# Designing a minibinder for a conjugal transfer protein

The target is a conjugal transfer protein from Pseudomonadota.

Target sequence: MKKYLLAGLISSAWSTDIDILNYVQRCSPTVAPSTMIAIIKTESNYNPLAININNKGQRLLYQAKSTEQAVAWVNYLENHNYNFDVGLGQVNIKNIKKYGYHARDMLEPCLNLKIAGHILTKNYAAAKNVSSSSGDALLKAISAYNTGNYRSGFNNGYVKKVVYNAKNSAIKQIAQK

Starting binder: MREGLKRLSKEDREILEKVIKESPLIAVVVIMKYKEKYKGDKELVKALEEQEKEETEKAFGGQ

All structures and binding outcomes here are computed predictions, and none has been measured.

## 1. E22R and M32Y

Binder E22, in helix 2, has no steady partner on the target, while M32, in helix 3, lies against target G135, D136 and L139. What happens with E22R and M32Y together?

The mutant ranks far worse than its parent, the best design so far, and both substitutions are dropped. It cannot be placed reliably on the target. Tyrosine may be too bulky for the space methionine fills, but its effect cannot be separated from that of E22R.

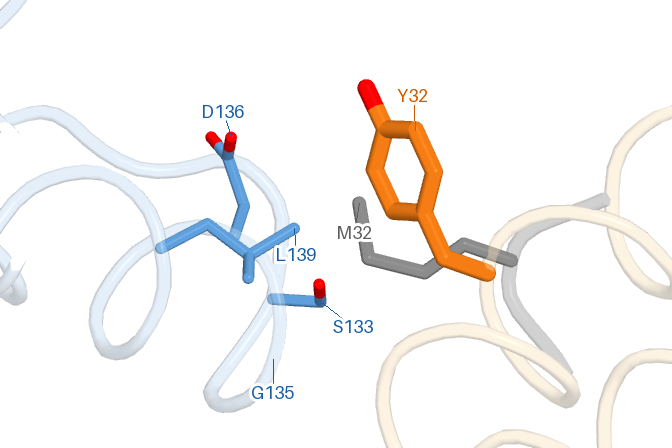
M32Y beside target G135, D136 and L139, with the old side chain gray, the new one orange and target residues blue. Dashes in these pictures mark polar contacts in a single prediction; some don't hold up in repeat predictions, and the text doesn't count them.

## 2. F60Y

Binder F60, in helix 4, sits among target V31, L120, Y124 and L138. How does F60Y, which adds only a hydroxyl, fare?

Predicted affinity is lower, so F60 stays. Tyrosine reaches the same residues, which suggests that the cost comes from putting a polar group in a hydrophobic pocket without a hydrogen-bond partner.

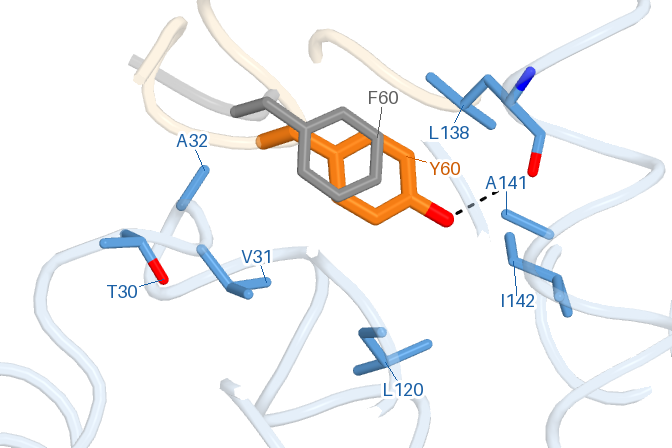
F60Y among target V31, L120, L138 and I142.

## 3. M32E and E52D

Binder M32 covers target G135, D136 and L139. Binder E52, in helix 4, rests on target G135 and hydrogen-bonds to its backbone and to S133. What do M32E and E52D do?

They are predicted to destabilize the complex greatly, and neither is kept. E32 hydrogen-bonds to target S133 and the D136 backbone but leaves G135 and L139. D52 retains the hydrogen bonds without the close packing, while binder T56 trades its bond to target S134 for one to the G135 backbone. The new polar contacts probably cannot repay the lost nonpolar ones, though either substitution could be responsible.

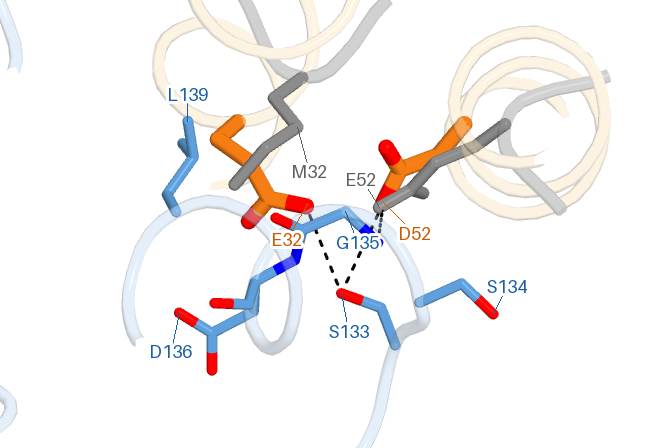
M32E and E52D beside target S133, G135, D136 and L139.

## 4. K58F

Binder K58, in helix 4, only grazes target A32. What does an aromatic ring do here, in K58F?

This mutant ranks worse, and the parent stands. Phenylalanine likewise just brushes A32, so the contacts do not explain the decline.

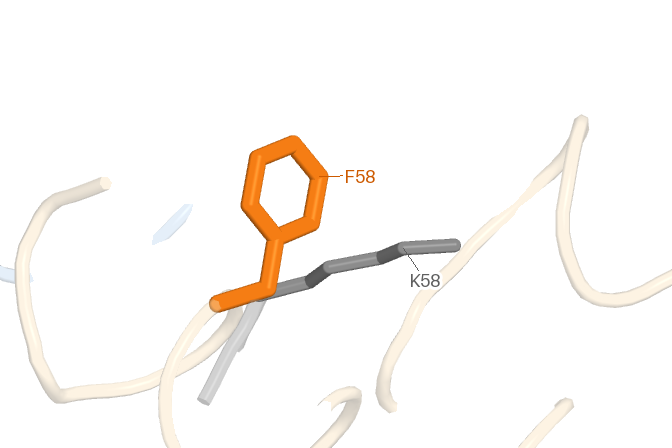
K58F, with no target residue close enough to be drawn.

## 5. Q63F

Binder Q63, in the terminal loop, makes no lasting contact with the target. Does Q63F change anything?

Predicted affinity is about the same, and Q63 is retained. The ring finds no steady partner either, so this position seems to lie outside the interface.

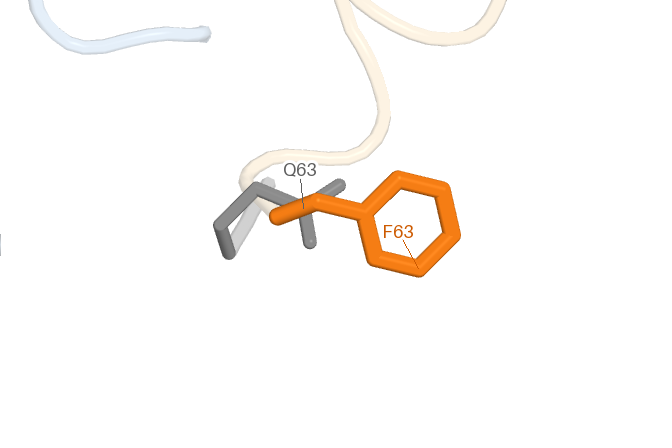
Q63F, with no target residue near enough to show.

## 6. I26S and F60R

Binder I26, in helix 3, leans on target V163, A166 and K167, and binder F60 fills the pocket of target V31, L120, Y124 and L138. What follows from I26S with F60R?

The pair ranks far worse, yields no dependable bound structure and is discarded. Serine offers little nonpolar surface, and arginine brings a charge to a hydrophobic site. Either or both could account for the result.

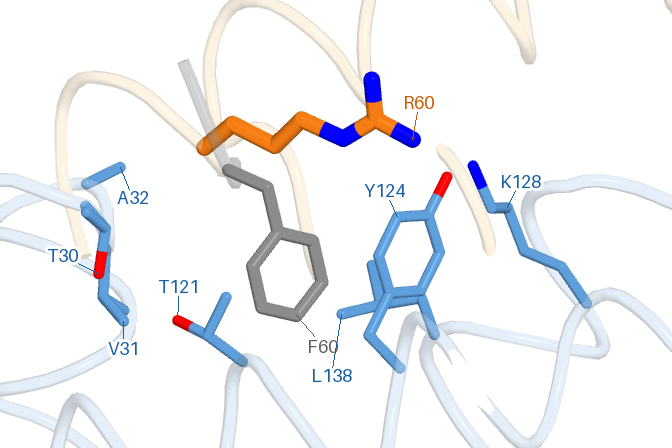
F60R laid onto the parent's pose, near target V31, T121, Y124 and L138.

## 7. K35R

Binder K35, in helix 3, makes only glancing contact with target S133. How does K35R compare?

The ranking is essentially unchanged, and the parent keeps lysine. Arginine has the same charge and the same marginal contact, so the target probably meets much the same surface.

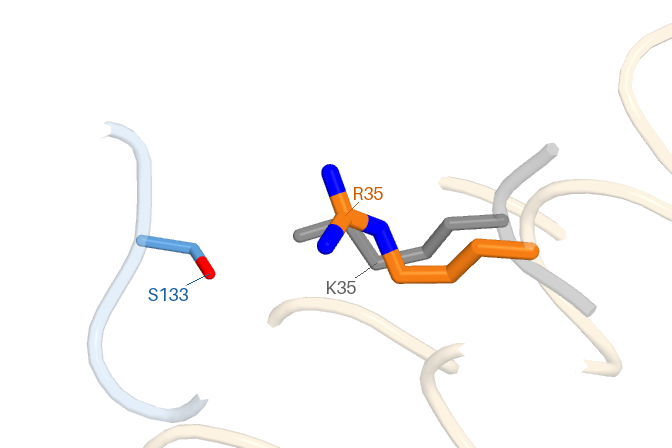
K35R near target S133.

## 8. M32F and T56L

Binder M32 lies over target G135, D136 and L139. Binder T56, in helix 4, touches target Y124 and S134 and hydrogen-bonds to the latter. What comes of M32F with T56L?

Predicted affinity is far lower, and neither is carried forward. No trustworthy arrangement of the complex emerges. Leucine cannot make threonine's side-chain hydrogen bond, and a rigid ring may fit poorly over target G135. Every replacement of M32 so far accompanies a large decline, but always alongside a second substitution.

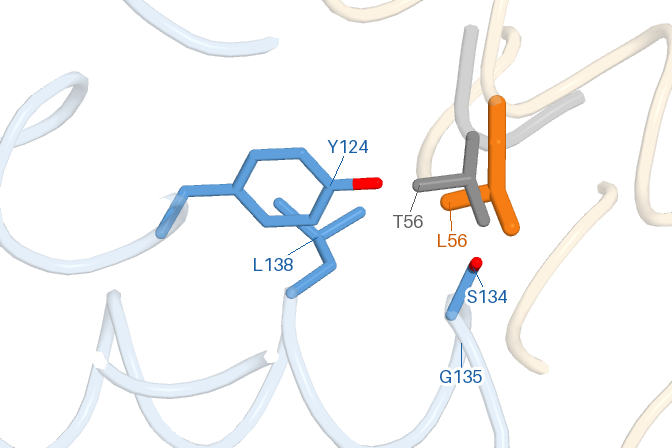
T56L beside target Y124, S134, G135 and L138.

## 9. E52L

Binder E52 sits against target G135, hydrogen-bonded to its backbone and to S133. What is the effect of E52L alone?

It is predicted to destabilize the complex severely, so E52 remains. Leucine still touches G135, but the hydrogen bonds are gone. Target G135 is near the start of a helix, where free backbone NH groups typically welcome a carboxylate, so this site probably needs glutamate's polar tip.

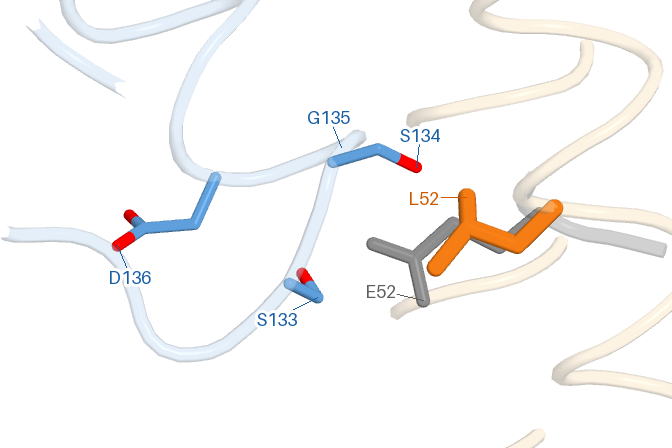
E52L beside target S133, S134, G135 and D136.

## 10. I26V

Binder I26 meets target V163, A166 and K167. What happens when I26V shortens it by one carbon?

Predicted affinity is higher, and this mutant becomes the parent. Valine stays against A166 and K167 but no longer reaches V163. A lost contact does not itself explain the gain, though a smaller nonpolar side chain may let the helices settle together more comfortably.

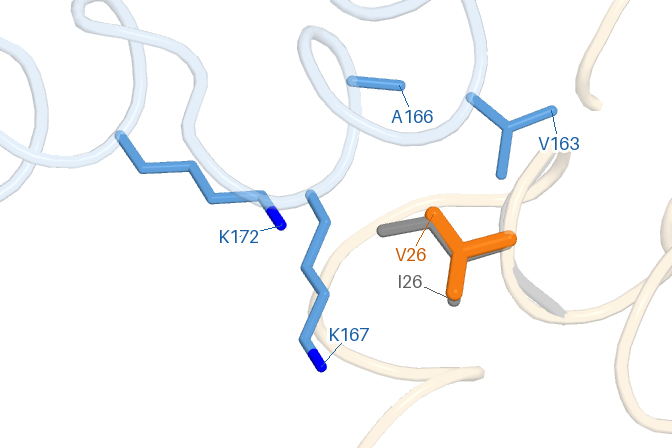
I26V beside target V163, A166, K167 and K172.

## 11. K53E

Binder K53, in helix 4, just skims target S134. Does reversing its charge with K53E matter?

The mutant ranks about level with the parent and is not adopted. Glutamate is similarly peripheral to S134, which suggests that the target is indifferent to the sign of this charge.

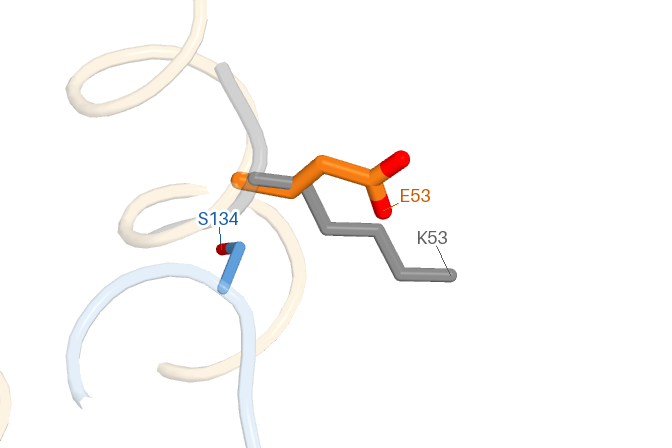
K53E near target S134.

## 12. E22F

In the current parent, binder E22 forms a salt bridge with target K172. What does E22F bring?

Predicted affinity hardly moves, and E22 stays. The ring gives up the salt bridge and lies against target A170, Q173 and I174, while binder V29 loses touch with target L139. The gains and losses may simply cancel.

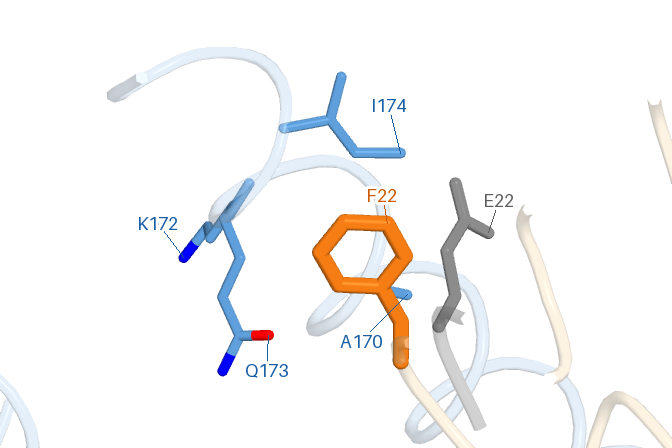
E22F among target A170, K172, Q173 and I174.

## 13. P24Q and V28T

In helix 3, binder P24 scarcely reaches target S34, and binder V28 rests on target G135 and L138. How do P24Q and V28T fare together?

They are predicted to stabilize the complex, and both join I26V in the parent. Q24 hydrogen-bonds to target S34, while T28, similar in shape to valine, keeps the old contacts. Binder T56 also gains a hydrogen bond to target Y124 and contact with L138. The bond to S34 is a plausible contributor, but neither substitution is tested alone.

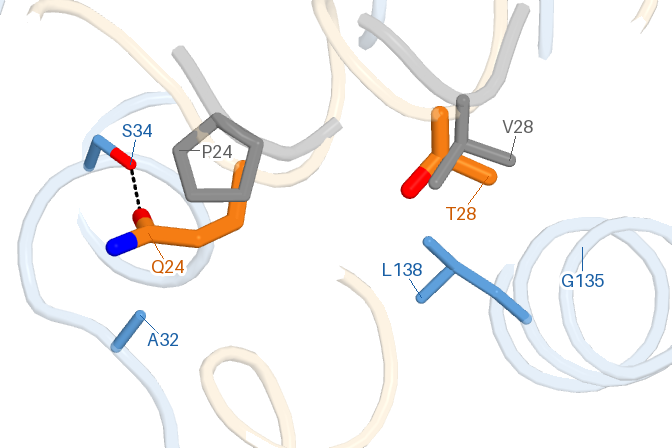
P24Q and V28T with target A32, S34, G135 and L138.

## 14. L25N

Binder L25, in helix 3, nestles among target L138, I142, V162 and V163. What happens with L25N, which is similar in size but polar?

The mutant ranks far worse and is set aside. Its position on the target becomes uncertain. An amide would have to shed water to enter this patch, whose side chains offer no hydrogen bonds in return, so leucine is likely a central anchor.

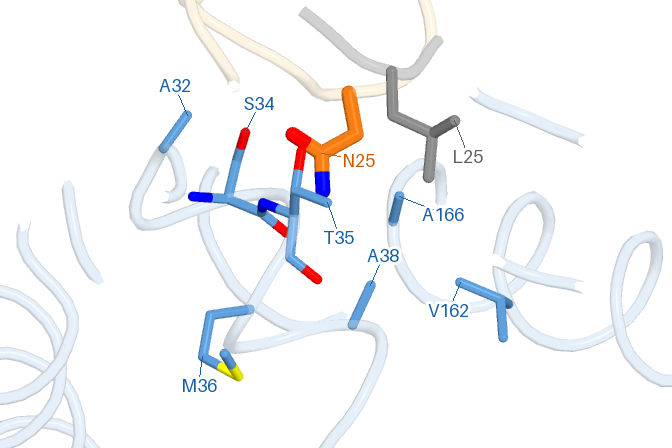
L25N laid onto the parent's pose, near target S34, T35, V162 and A166.

## 15. A59L and F60I

Binder A59, in helix 4, shares a backbone hydrogen bond with target A32. Binder F60 now contacts target V31, L120, T121, Y124 and L138. What results from A59L with F60I?

Predicted affinity is much lower, leaving the parent unchanged. L59 keeps the backbone bond and presses against A32, but I60 misses V31 and L138. Elsewhere, binder Q24 loses its bond to target S34, and binder L25 picks up target A166. Isoleucine probably underfills the pocket, although leucine's bulk may also displace the binder.

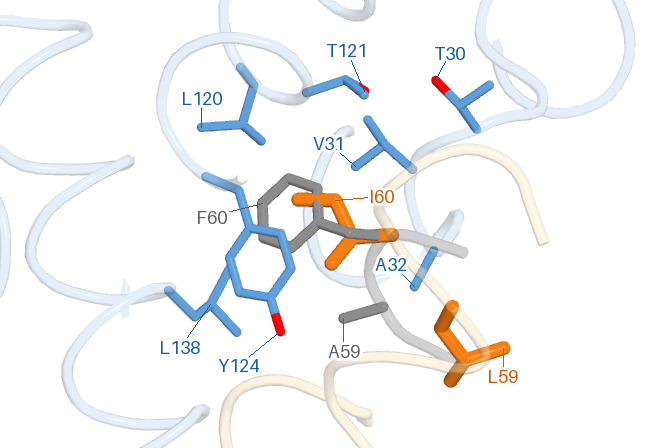
A59L and F60I among target V31, A32, L120, Y124 and L138.

## 16. A59V

Binder A59 engages target A32 through its backbone. What does A59V do with F60 left in place?

It ranks better and is carried forward. Valine preserves the backbone hydrogen bond and adds contact with target T35 and L138. Its short, branched side chain seems to fill space that alanine leaves empty.

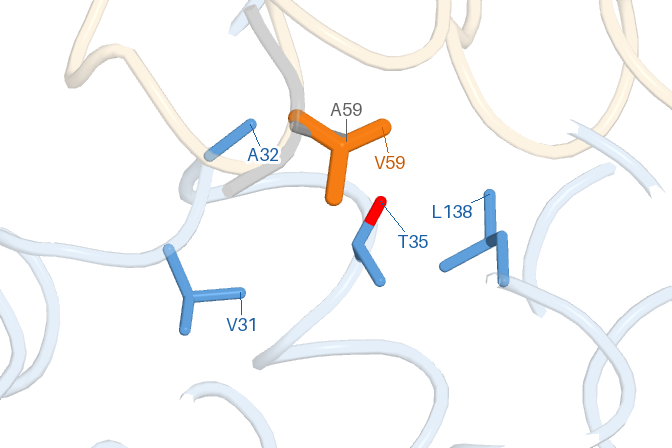
A59V beside target V31, A32, T35 and L138.

## What does this target want from a binder?

The best design overall carries P24Q, I26V, V28T and A59V. It ranks far better than the starting binder, and its interface is predicted with confidence.

Final binder: MREGLKRLSKEDREILEKVIKESQLVATVVIMKYKEKYKGDKELVKALEEQEKEETEKVFGGQ

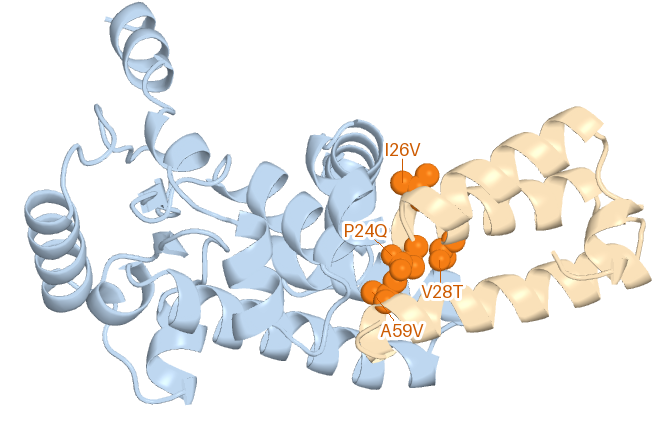
The final complex, with the target pale blue, the binder pale orange and side chains that differ from the start as orange spheres.

The predictions favor a hydrophobic core presented by binder helices 3 and 4. Leucine suits position 25, against target L138, I142 and V163, and phenylalanine suits position 60, in the pocket of target V31, L120, T121, Y124 and L138. Compact side chains surround them, with valine preferred to isoleucine at 26 and to alanine at 59. Binder T28, V29 and M32 cover the target helix around G135, L138 and L139, though their individual contributions are not isolated.

Around that core, the predictions favor well-placed hydrogen bonds. The clearest case is binder E52 with target S133 and the G135 backbone. Binder Q24 and T56 bond to target S34 and S134 respectively, and the backbone of binder V59 pairs with target A32.

The predictions argue against polar groups at binder positions 25 and 60 and against a nonpolar residue at 52. With less certainty, they disfavor an aromatic or acidic residue at 32 and loss of the ring at 60. The substitutions tried at peripheral positions 22, 35, 53 and 63 bring no predicted gain, and phenylalanine at 58 lowers predicted affinity.